# A minibinder against a Streptomyces PrcB family protein

The target was a protease complex subunit PrcB family protein from Streptomyces, or possibly one domain of it.

Target sequence: MGERAFVGDELEREVPFRHLVADVWSQVAEATALTVRTRSAWAGLWWRATAGRRPPADVPQVDWSMDWVLFVATGTRPTTGYRVEIRRLVRRGHTIHVYAVETLPTQGAATGSALTHPIHAVTTPREPDGVSFQFHFQREVPEQ

Starting binder: SVLERVIRLVRFLGGPDGRLVKMRMRRDGNIVTVNFEVKLSDDDDEDDYIDVQQIIDLAELEQ

Predicted complex (target, then binder):
């Protein structure tokens, strides 16, 4: 039984999402992917991710009656020029697959020698059934 | 270790009150995927948590 059977939900459905915030100077030093469902959880996460900023970073606004937040972090990178972006959400059955891409610095571009911690957050409409999220990361080298 | 990396993230996400809930791990070669929840307080409703996927490369753990 090595072959996967066709499942009625194999058909992909694109899931909409909207950019919320991207940053490379976060404090999130561990590679992770998060699903955040409440205002208090998001505010706490944001406060910790931006700790020490002057002026303090305002919490990005979200309509929690309608949306969840998806948040990806690469962890620590050795220079400027790295970034991460959620590019596509696809629902198959009860799983929403989240495709994120880390973009490496452009070859030959000048980069600063500073540790960075890239993040990207988006909003996506709440799902009414017991949907789960599965995150997928790829690295990409920019074309010259 | 994997557990130390998970606990560090739990403390980052939930602070002193954060609690690890419903941890599952799977391994594919050197890649360990850990899924868990961080519950953010004792008396909040069931939605006051963060779902976490952490991906740990065992080859990089010792660096």
């Amino acid at each position: 039984m090595g072959e996967r059977a066709f499942v009625g939900d194999e058909l992909e459905r694109e899931v909409p999402f909207r950019h919320l915030v991207a940053d490379v100077w976060s404090q999130v030093a561990e590679a992770t992917a998060l699903t955040v469902r409440t205002r208090s959880a998001w505010a706490g996460l944001w406060w910790r991710a931006t700790a020490g900023r002057r002026p303090p970073a305002d919490v990005p606004q979200v309509d929690w009656s309608m949306d969840w937040v998806l948040f990806v972090a690469t962890g620590t990178r050795p220079t400027t020029g790295y970034r991460v972006e959620i590019r596509r959400l696809v629902r198959r059955g009860h799983t929403i697959h989240v495709y994120a891409v880390e973009t490496l610095p452009t070859q030959g571009a000048a980069t600063g020698s500073a540790l960075t911690h890239p993040i990207h957050a988006v909003t996506t409409p709440r799902e009414p059934d017991g949907v789960s999220f599965q995150f997928h990361f790829q690295r990409e080298v920019p074309e010259q | 270790s994997v557990l130390e990396r998970v606990i560090r993230l739990v403390r980052f996400l939930g602070g002193p009150d954060g609690r690890l809930v419903k941890m599952r791990m799977r391994r594919d070669g050197n890649i360990v995927t850990v899924n868990f929840e961080v519950k953010l307080s004792d008396d909040d409703d069931e939605d006051d948590y963060i779902d976490v996927q952490q991906i740990i490369d065992l080859a990089e753990l010792e660096q």

All structures and binding effects here are model predictions, and experiments might show something different.

## Helix 1 and strand 4

Step 1 combined F12G in the binder's helix 1 with G15R in the following loop, and predicted affinity fell sharply. F12 had rested against target Q27, V28 and R48, with a backbone hydrogen bond to R48, while G15 had only grazed R48. The variant could not be placed reliably on the target. Loss of the aromatic ring was a plausible cause, as was putting a second arginine near R48.

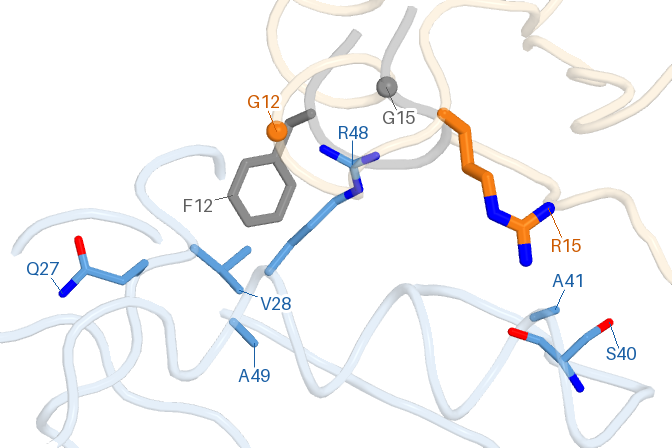
F12G and G15R laid onto the earlier pose near target Q27, V28, R48 and A49, with old side chains gray, new ones orange and target residues blue. Dashes in these pictures mark polar contacts in a single prediction; some don't hold up in repeat predictions, and the text doesn't count them.

Step 2 tried R26Y in strand 2 and V52I in strand 4 of the starting binder, and predicted binding was reduced. Y26 gave up a marginal contact with target Q134. I52 lay against target L34, as the valine had. Nearby, binder Q53 lost its backbone hydrogen bond to target T32, while Q54 gained bonds to target A31 and T32. The extra carbon at position 52 may have shifted the strand, though the two substitutions were not separated.

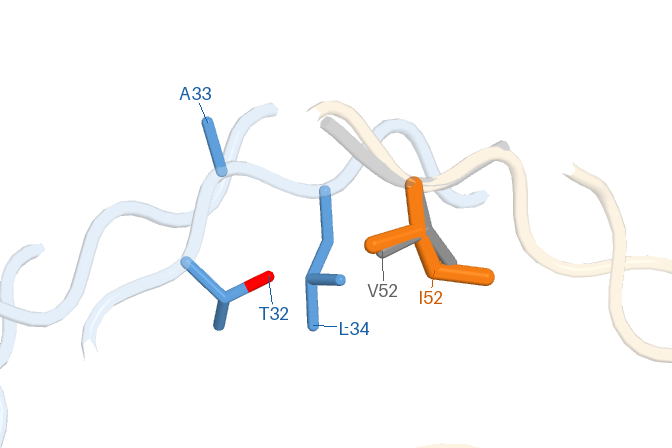
V52I beside target T32, A33 and L34.

In step 3, G14W, G15Y and D51Y together lowered predicted affinity by a large margin. At the end of the binder's helix, W14 made a backbone hydrogen bond to target R48, and Y15 bonded to the backbone of target A41 and L45 while leaning on G44 and R48. On strand 4, Y51 kept the backbone pairing with target T35 but replaced a salt bridge to target R37 with packing. The lost charge pair, or strain from replacing the glycines, may have outweighed the new contacts.

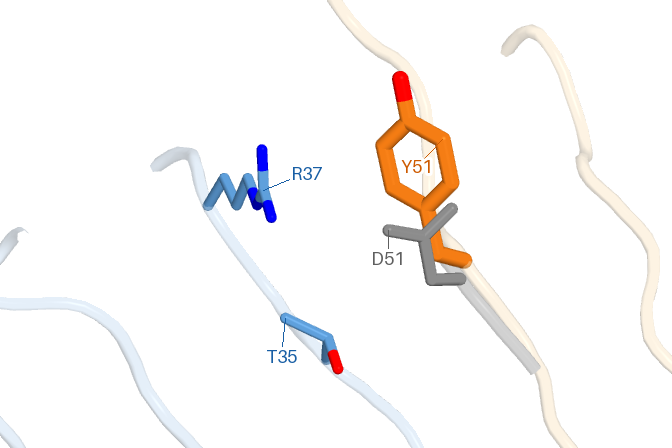
D51Y beside target T35 and R37.

Step 4 put L9K in the helix and D48P in the loop before strand 4, reducing predicted binding relative to the starting design. K9 still lay against target T32 and added hydrogen bonds to it and to the A31 backbone. However, binder R5 lost its salt bridge to target E30, and P48 lacked the aspartate's hydrogen bonds to target T38 and S40. Either loss could have contributed.

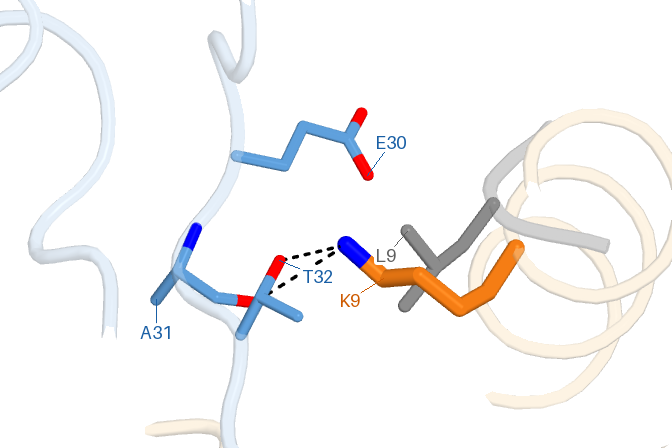
L9K beside target E30, A31 and T32.

With L9F and Y49K in step 5, predicted affinity rose. Where the binder's leucine had met only target T32, the broader phenylalanine covered E30, T32 and L34. Position 49 on strand 4 had little contact as either tyrosine or lysine. Elsewhere, binder D47 gained a backbone hydrogen bond to target T38, and binder L13 left target L34. The wider packing may have helped, but its effect was not isolated. Both substitutions were carried forward in the new best design so far.

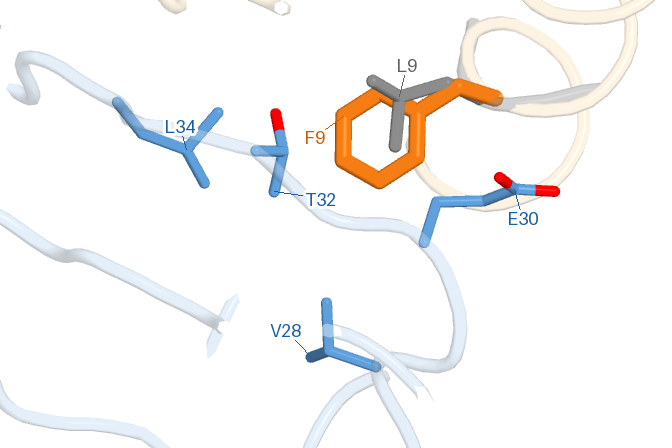
L9F among target V28, E30, T32 and L34.

## Strand 4 and the acidic loop before it

Step 6 introduced D47F and I50M, and predicted binding was greatly reduced. In the best design so far, D47 had sat against target T38 with backbone hydrogen bonds to T38 and S40, and I50 had fitted among target L34, V36 and A41. No dependable pose emerged for the variant. Possibly the loop needed a polar residue, or the nonpolar patch suited a branched isoleucine better than a flexible methionine.

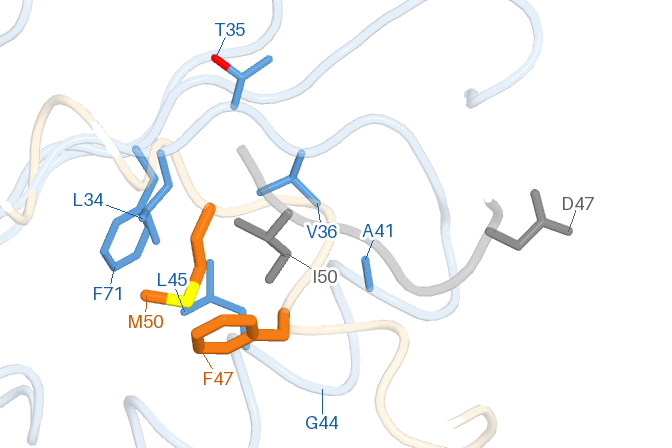
I50M and D47F laid onto the earlier pose, with target residues including L34, V36, A41 and L45.

Step 7 made F36Y, D47E and Q53M, which improved predicted binding. Binder position 36, on strand 3, had no lasting target contact before or after. The longer E47 traded the contacts with target T38 and S40 for packing on R37 and a salt bridge to R126. M53 kept the backbone pairing with target A33 and lost the glutamine's hydrogen bond to the F135 backbone, but it now packed against A33 and F137 as well as F135. A nonpolar side chain beside two aromatic rings and a new charge pair were both plausible gains. All three substitutions entered the best design so far.

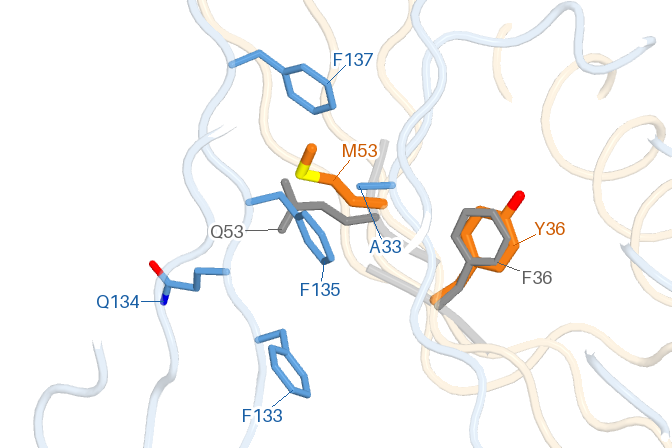
Q53M and F36Y with target A33, F133, Q134, F135 and F137.

## The surface around target T32 and L34

In step 8, F9Q and V21Q left predicted binding essentially unchanged, and neither was kept. Binder Q9 stayed against target E30 but no longer covered V28 or T32. Position 21, on strand 1, had no stable target contact in either form. The aromatic ring at position 9 therefore seemed dispensable in this background.

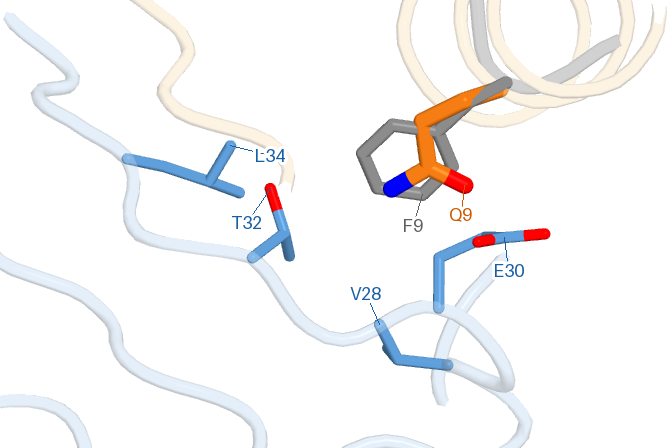
F9Q near target V28, E30, T32 and L34.

Step 9 paired L40K with V52L, and predicted affinity fell steeply. The binder's loop residue L40 had packed against target A41, whereas K40 brought a positive charge close to target R48. L52 still met target L34, but its neighbor M53 stopped packing on target A33. Charge repulsion was a likely cost, and a larger side chain at position 52 may also have disturbed the strand.

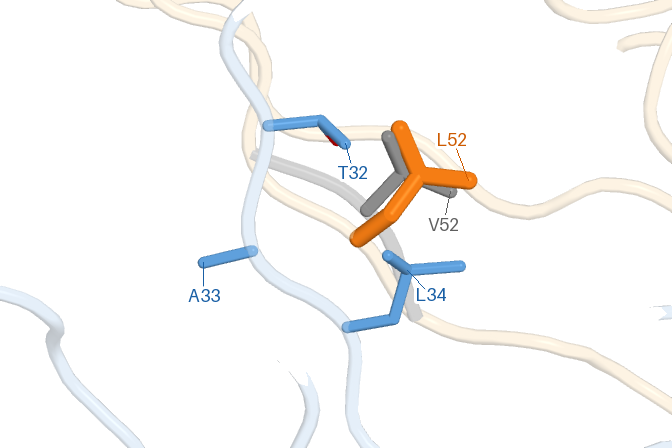
V52L beside target T32, A33 and L34.

Step 10 combined F9Q with G15F, and predicted binding was reduced. Q9 hydrogen-bonded to target T32, and F15 settled on target L34 and A41, while binder L40 lost its own contact with A41. Because F9Q had been tolerated in step 8, G15F was the likelier cause. Its ring may have competed for a surface that the binder already used.

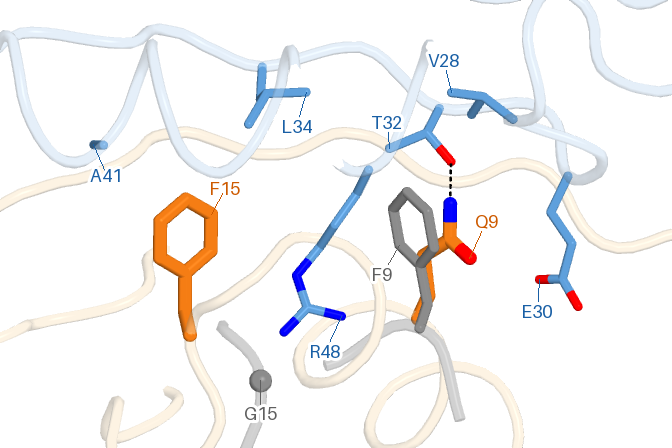
F9Q and G15F with target V28, E30, T32, L34, A41 and R48.

## The paired strand and the binder's periphery

R11E and N35Y, in step 11, made no appreciable difference to predicted affinity and were not retained. On the binder's helix, R11 had made no persistent contact, and E11 only brushed target R48 without forming a salt bridge. Position 35 on strand 3 remained out of the interface.

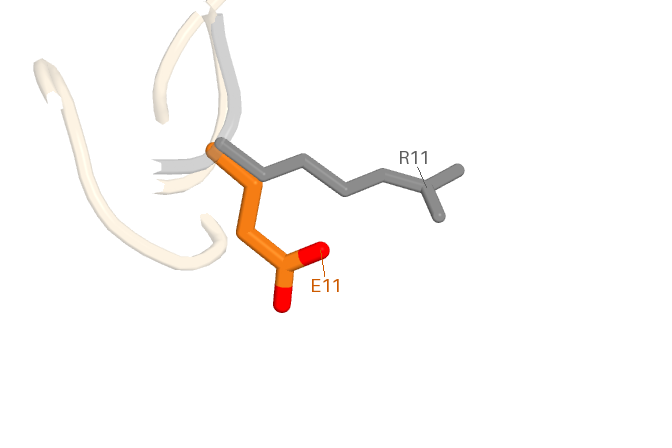
R11E, with no target residue close enough to be drawn.

Step 12 brought together F12D, D51N and V52M, and predicted affinity fell far below that of the best design so far. The substitutions removed the ring that had lain on target Q27, V28 and R48, neutralized the partner of target R37, and lengthened the side chain facing target L34. The variant's placement was too uncertain to show new contacts, and any of the three could have been responsible.

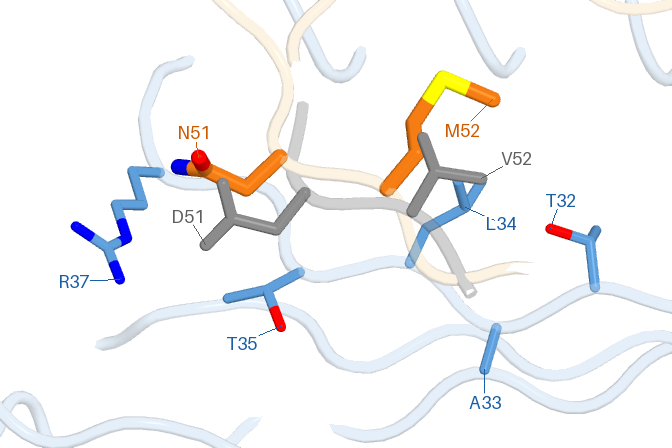
D51N and V52M near target T32, A33, L34, T35 and R37.

After D28V and A59K in step 13, predicted binding was about the same, and the best design so far stood. Neither binder position, on strand 2 and near the C-terminus respectively, engaged the target before or after. That probably explained why changing their charge mattered little.

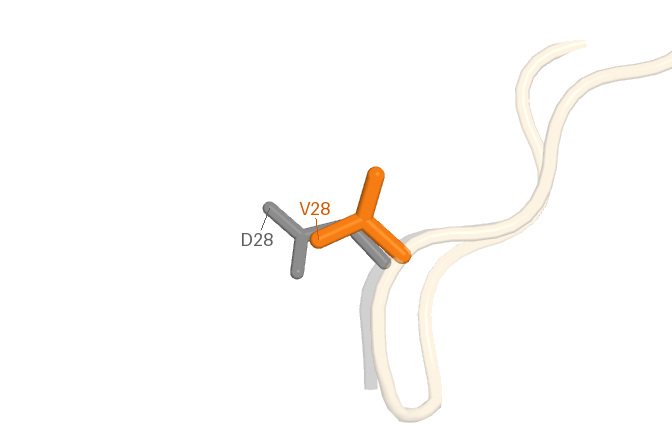
D28V, with no target residue within drawing range.

Step 14 tested I7D and V21Q, and predicted affinity held roughly level. Although in helix 1, binder position 7 made no sustained target contact, and neither did position 21. Binder R5 picked up some packing against target E30, without evident benefit. The pair was not carried forward.

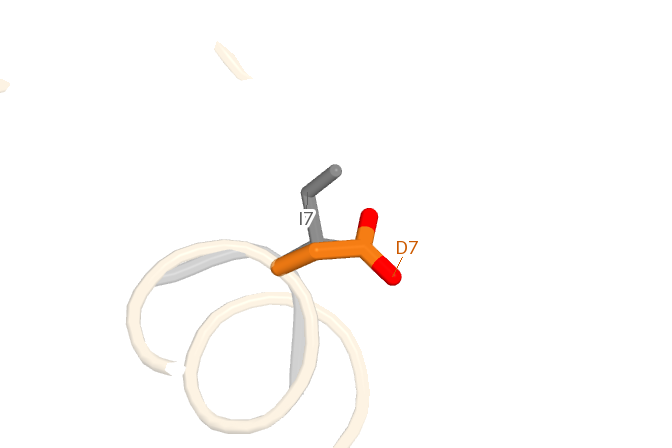
I7D, with no target residue near enough to appear.

## The helix face and neighboring contacts

In step 15, R5Y and E47T reduced predicted binding. Y5 leaned on target E30 where the arginine had formed a salt bridge. The short, neutral T47 lost the salt bridge to target R126 and the packing on R37, and only skimmed T38. Binder I55 also lost its backbone pairing with target A31 and its contact with F137. Removing two charge pairs and loosening the strand's end could each have played a part.

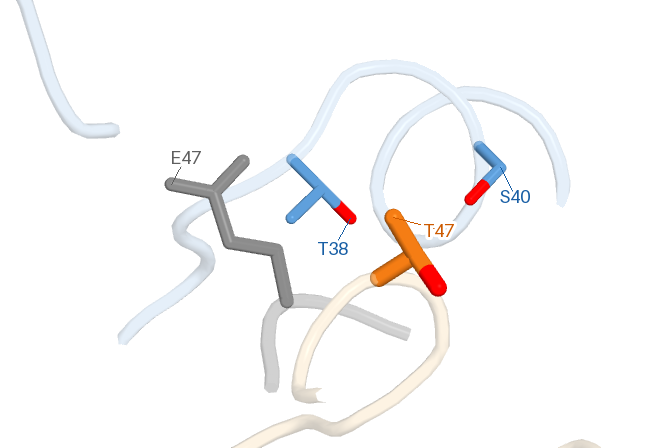
E47T near target T38 and S40, with the old binder laid onto the new pose.

Step 16 made L13Y and I50D, and predicted affinity fell. Y13 extended the leucine's packing from target L34 to V36 and L45. D50 left L34 and hydrogen-bonded to target T35 and the R37 backbone. Meanwhile binder F9, F12 and L40 lost contact with target V28, Q27 and A41, respectively. The tyrosine may have displaced the helix, or the aspartate may have been costly to bury beside a nonpolar patch.

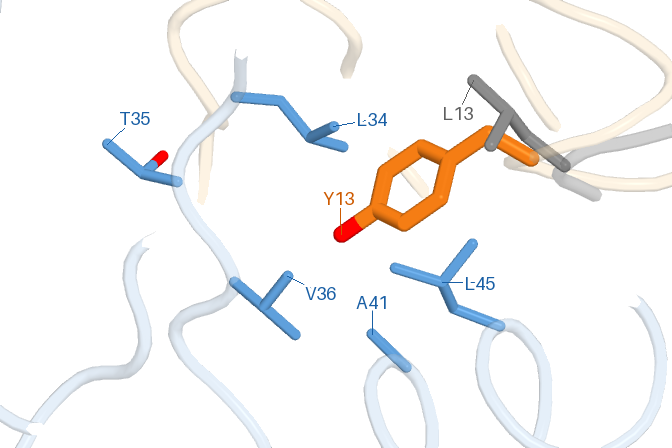
L13Y among target L34, T35, V36, A41 and L45.

With R5M, F12A and L13V in step 17, predicted binding was reduced. M5 had no steady contact to replace the salt bridge to target E30. A12 kept the backbone hydrogen bond to target R48 but lost the ring's packing, and V13 fell short of target L34, only grazing L45 and R48. The helix appeared to depend on these side chains as a group, though their separate shares were unknown.

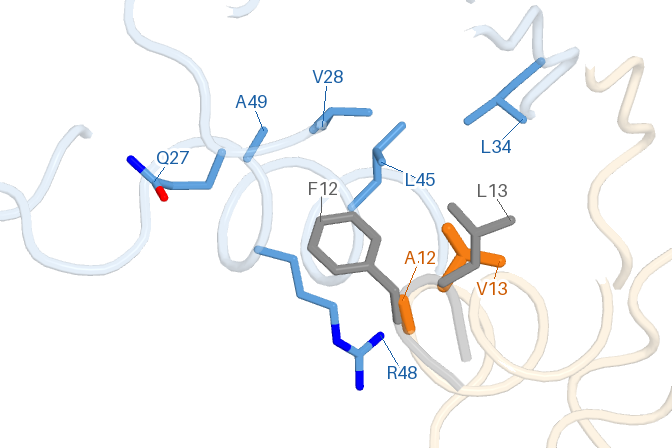
F12A and L13V with target Q27, V28, L34, L45, R48 and A49.

## What the predictions favored at this interface

The best design overall came from step 7. It carried L9F, F36Y, D47E, Y49K and Q53M, with improved predicted binding over the start and a confidently modelled interface.

Final binder: SVLERVIRFVRFLGGPDGRLVKMRMRRDGNIVTVNYEVKLSDDDDEEDKIDVMQIIDLAELEQ

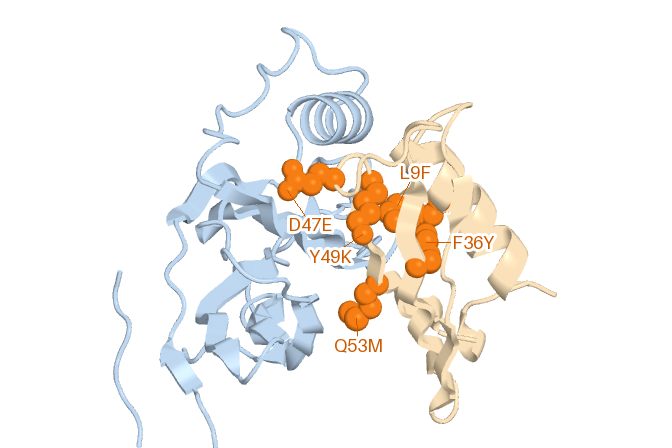
The whole final complex, with the target pale blue, the binder pale orange and the side chains that differ from the start as orange spheres.

The predictions favored a binder strand whose positions 51, 53 and 55 paired backbone to backbone with target T35, A33 and A31. Its preferred side chains were branched, nonpolar I50 and compact V52 against target L34, acidic D51 against target R37, and nonpolar M53 and I55 by target F135 and F137. In the preceding loop, a glutamate at 47 reached target R126.

On the helix, they favored aromatic F12 against target Q27, V28 and R48, leucine at 13 against target L34, and basic R5 opposite target E30. Position 9 accepted either phenylalanine or glutamine, and the substitutions tried at binder positions 7, 11, 21, 28, 35 and 59 made little difference.

The predictions argued against removing the binder's F12 ring, putting a large residue at G15, enlarging V52, placing charge at L40 or I50, or giving up the salt bridges. Added contacts often accompanied lower predicted affinity when existing ones were lost. Since every step changed several residues, these preferences were inferences from combinations.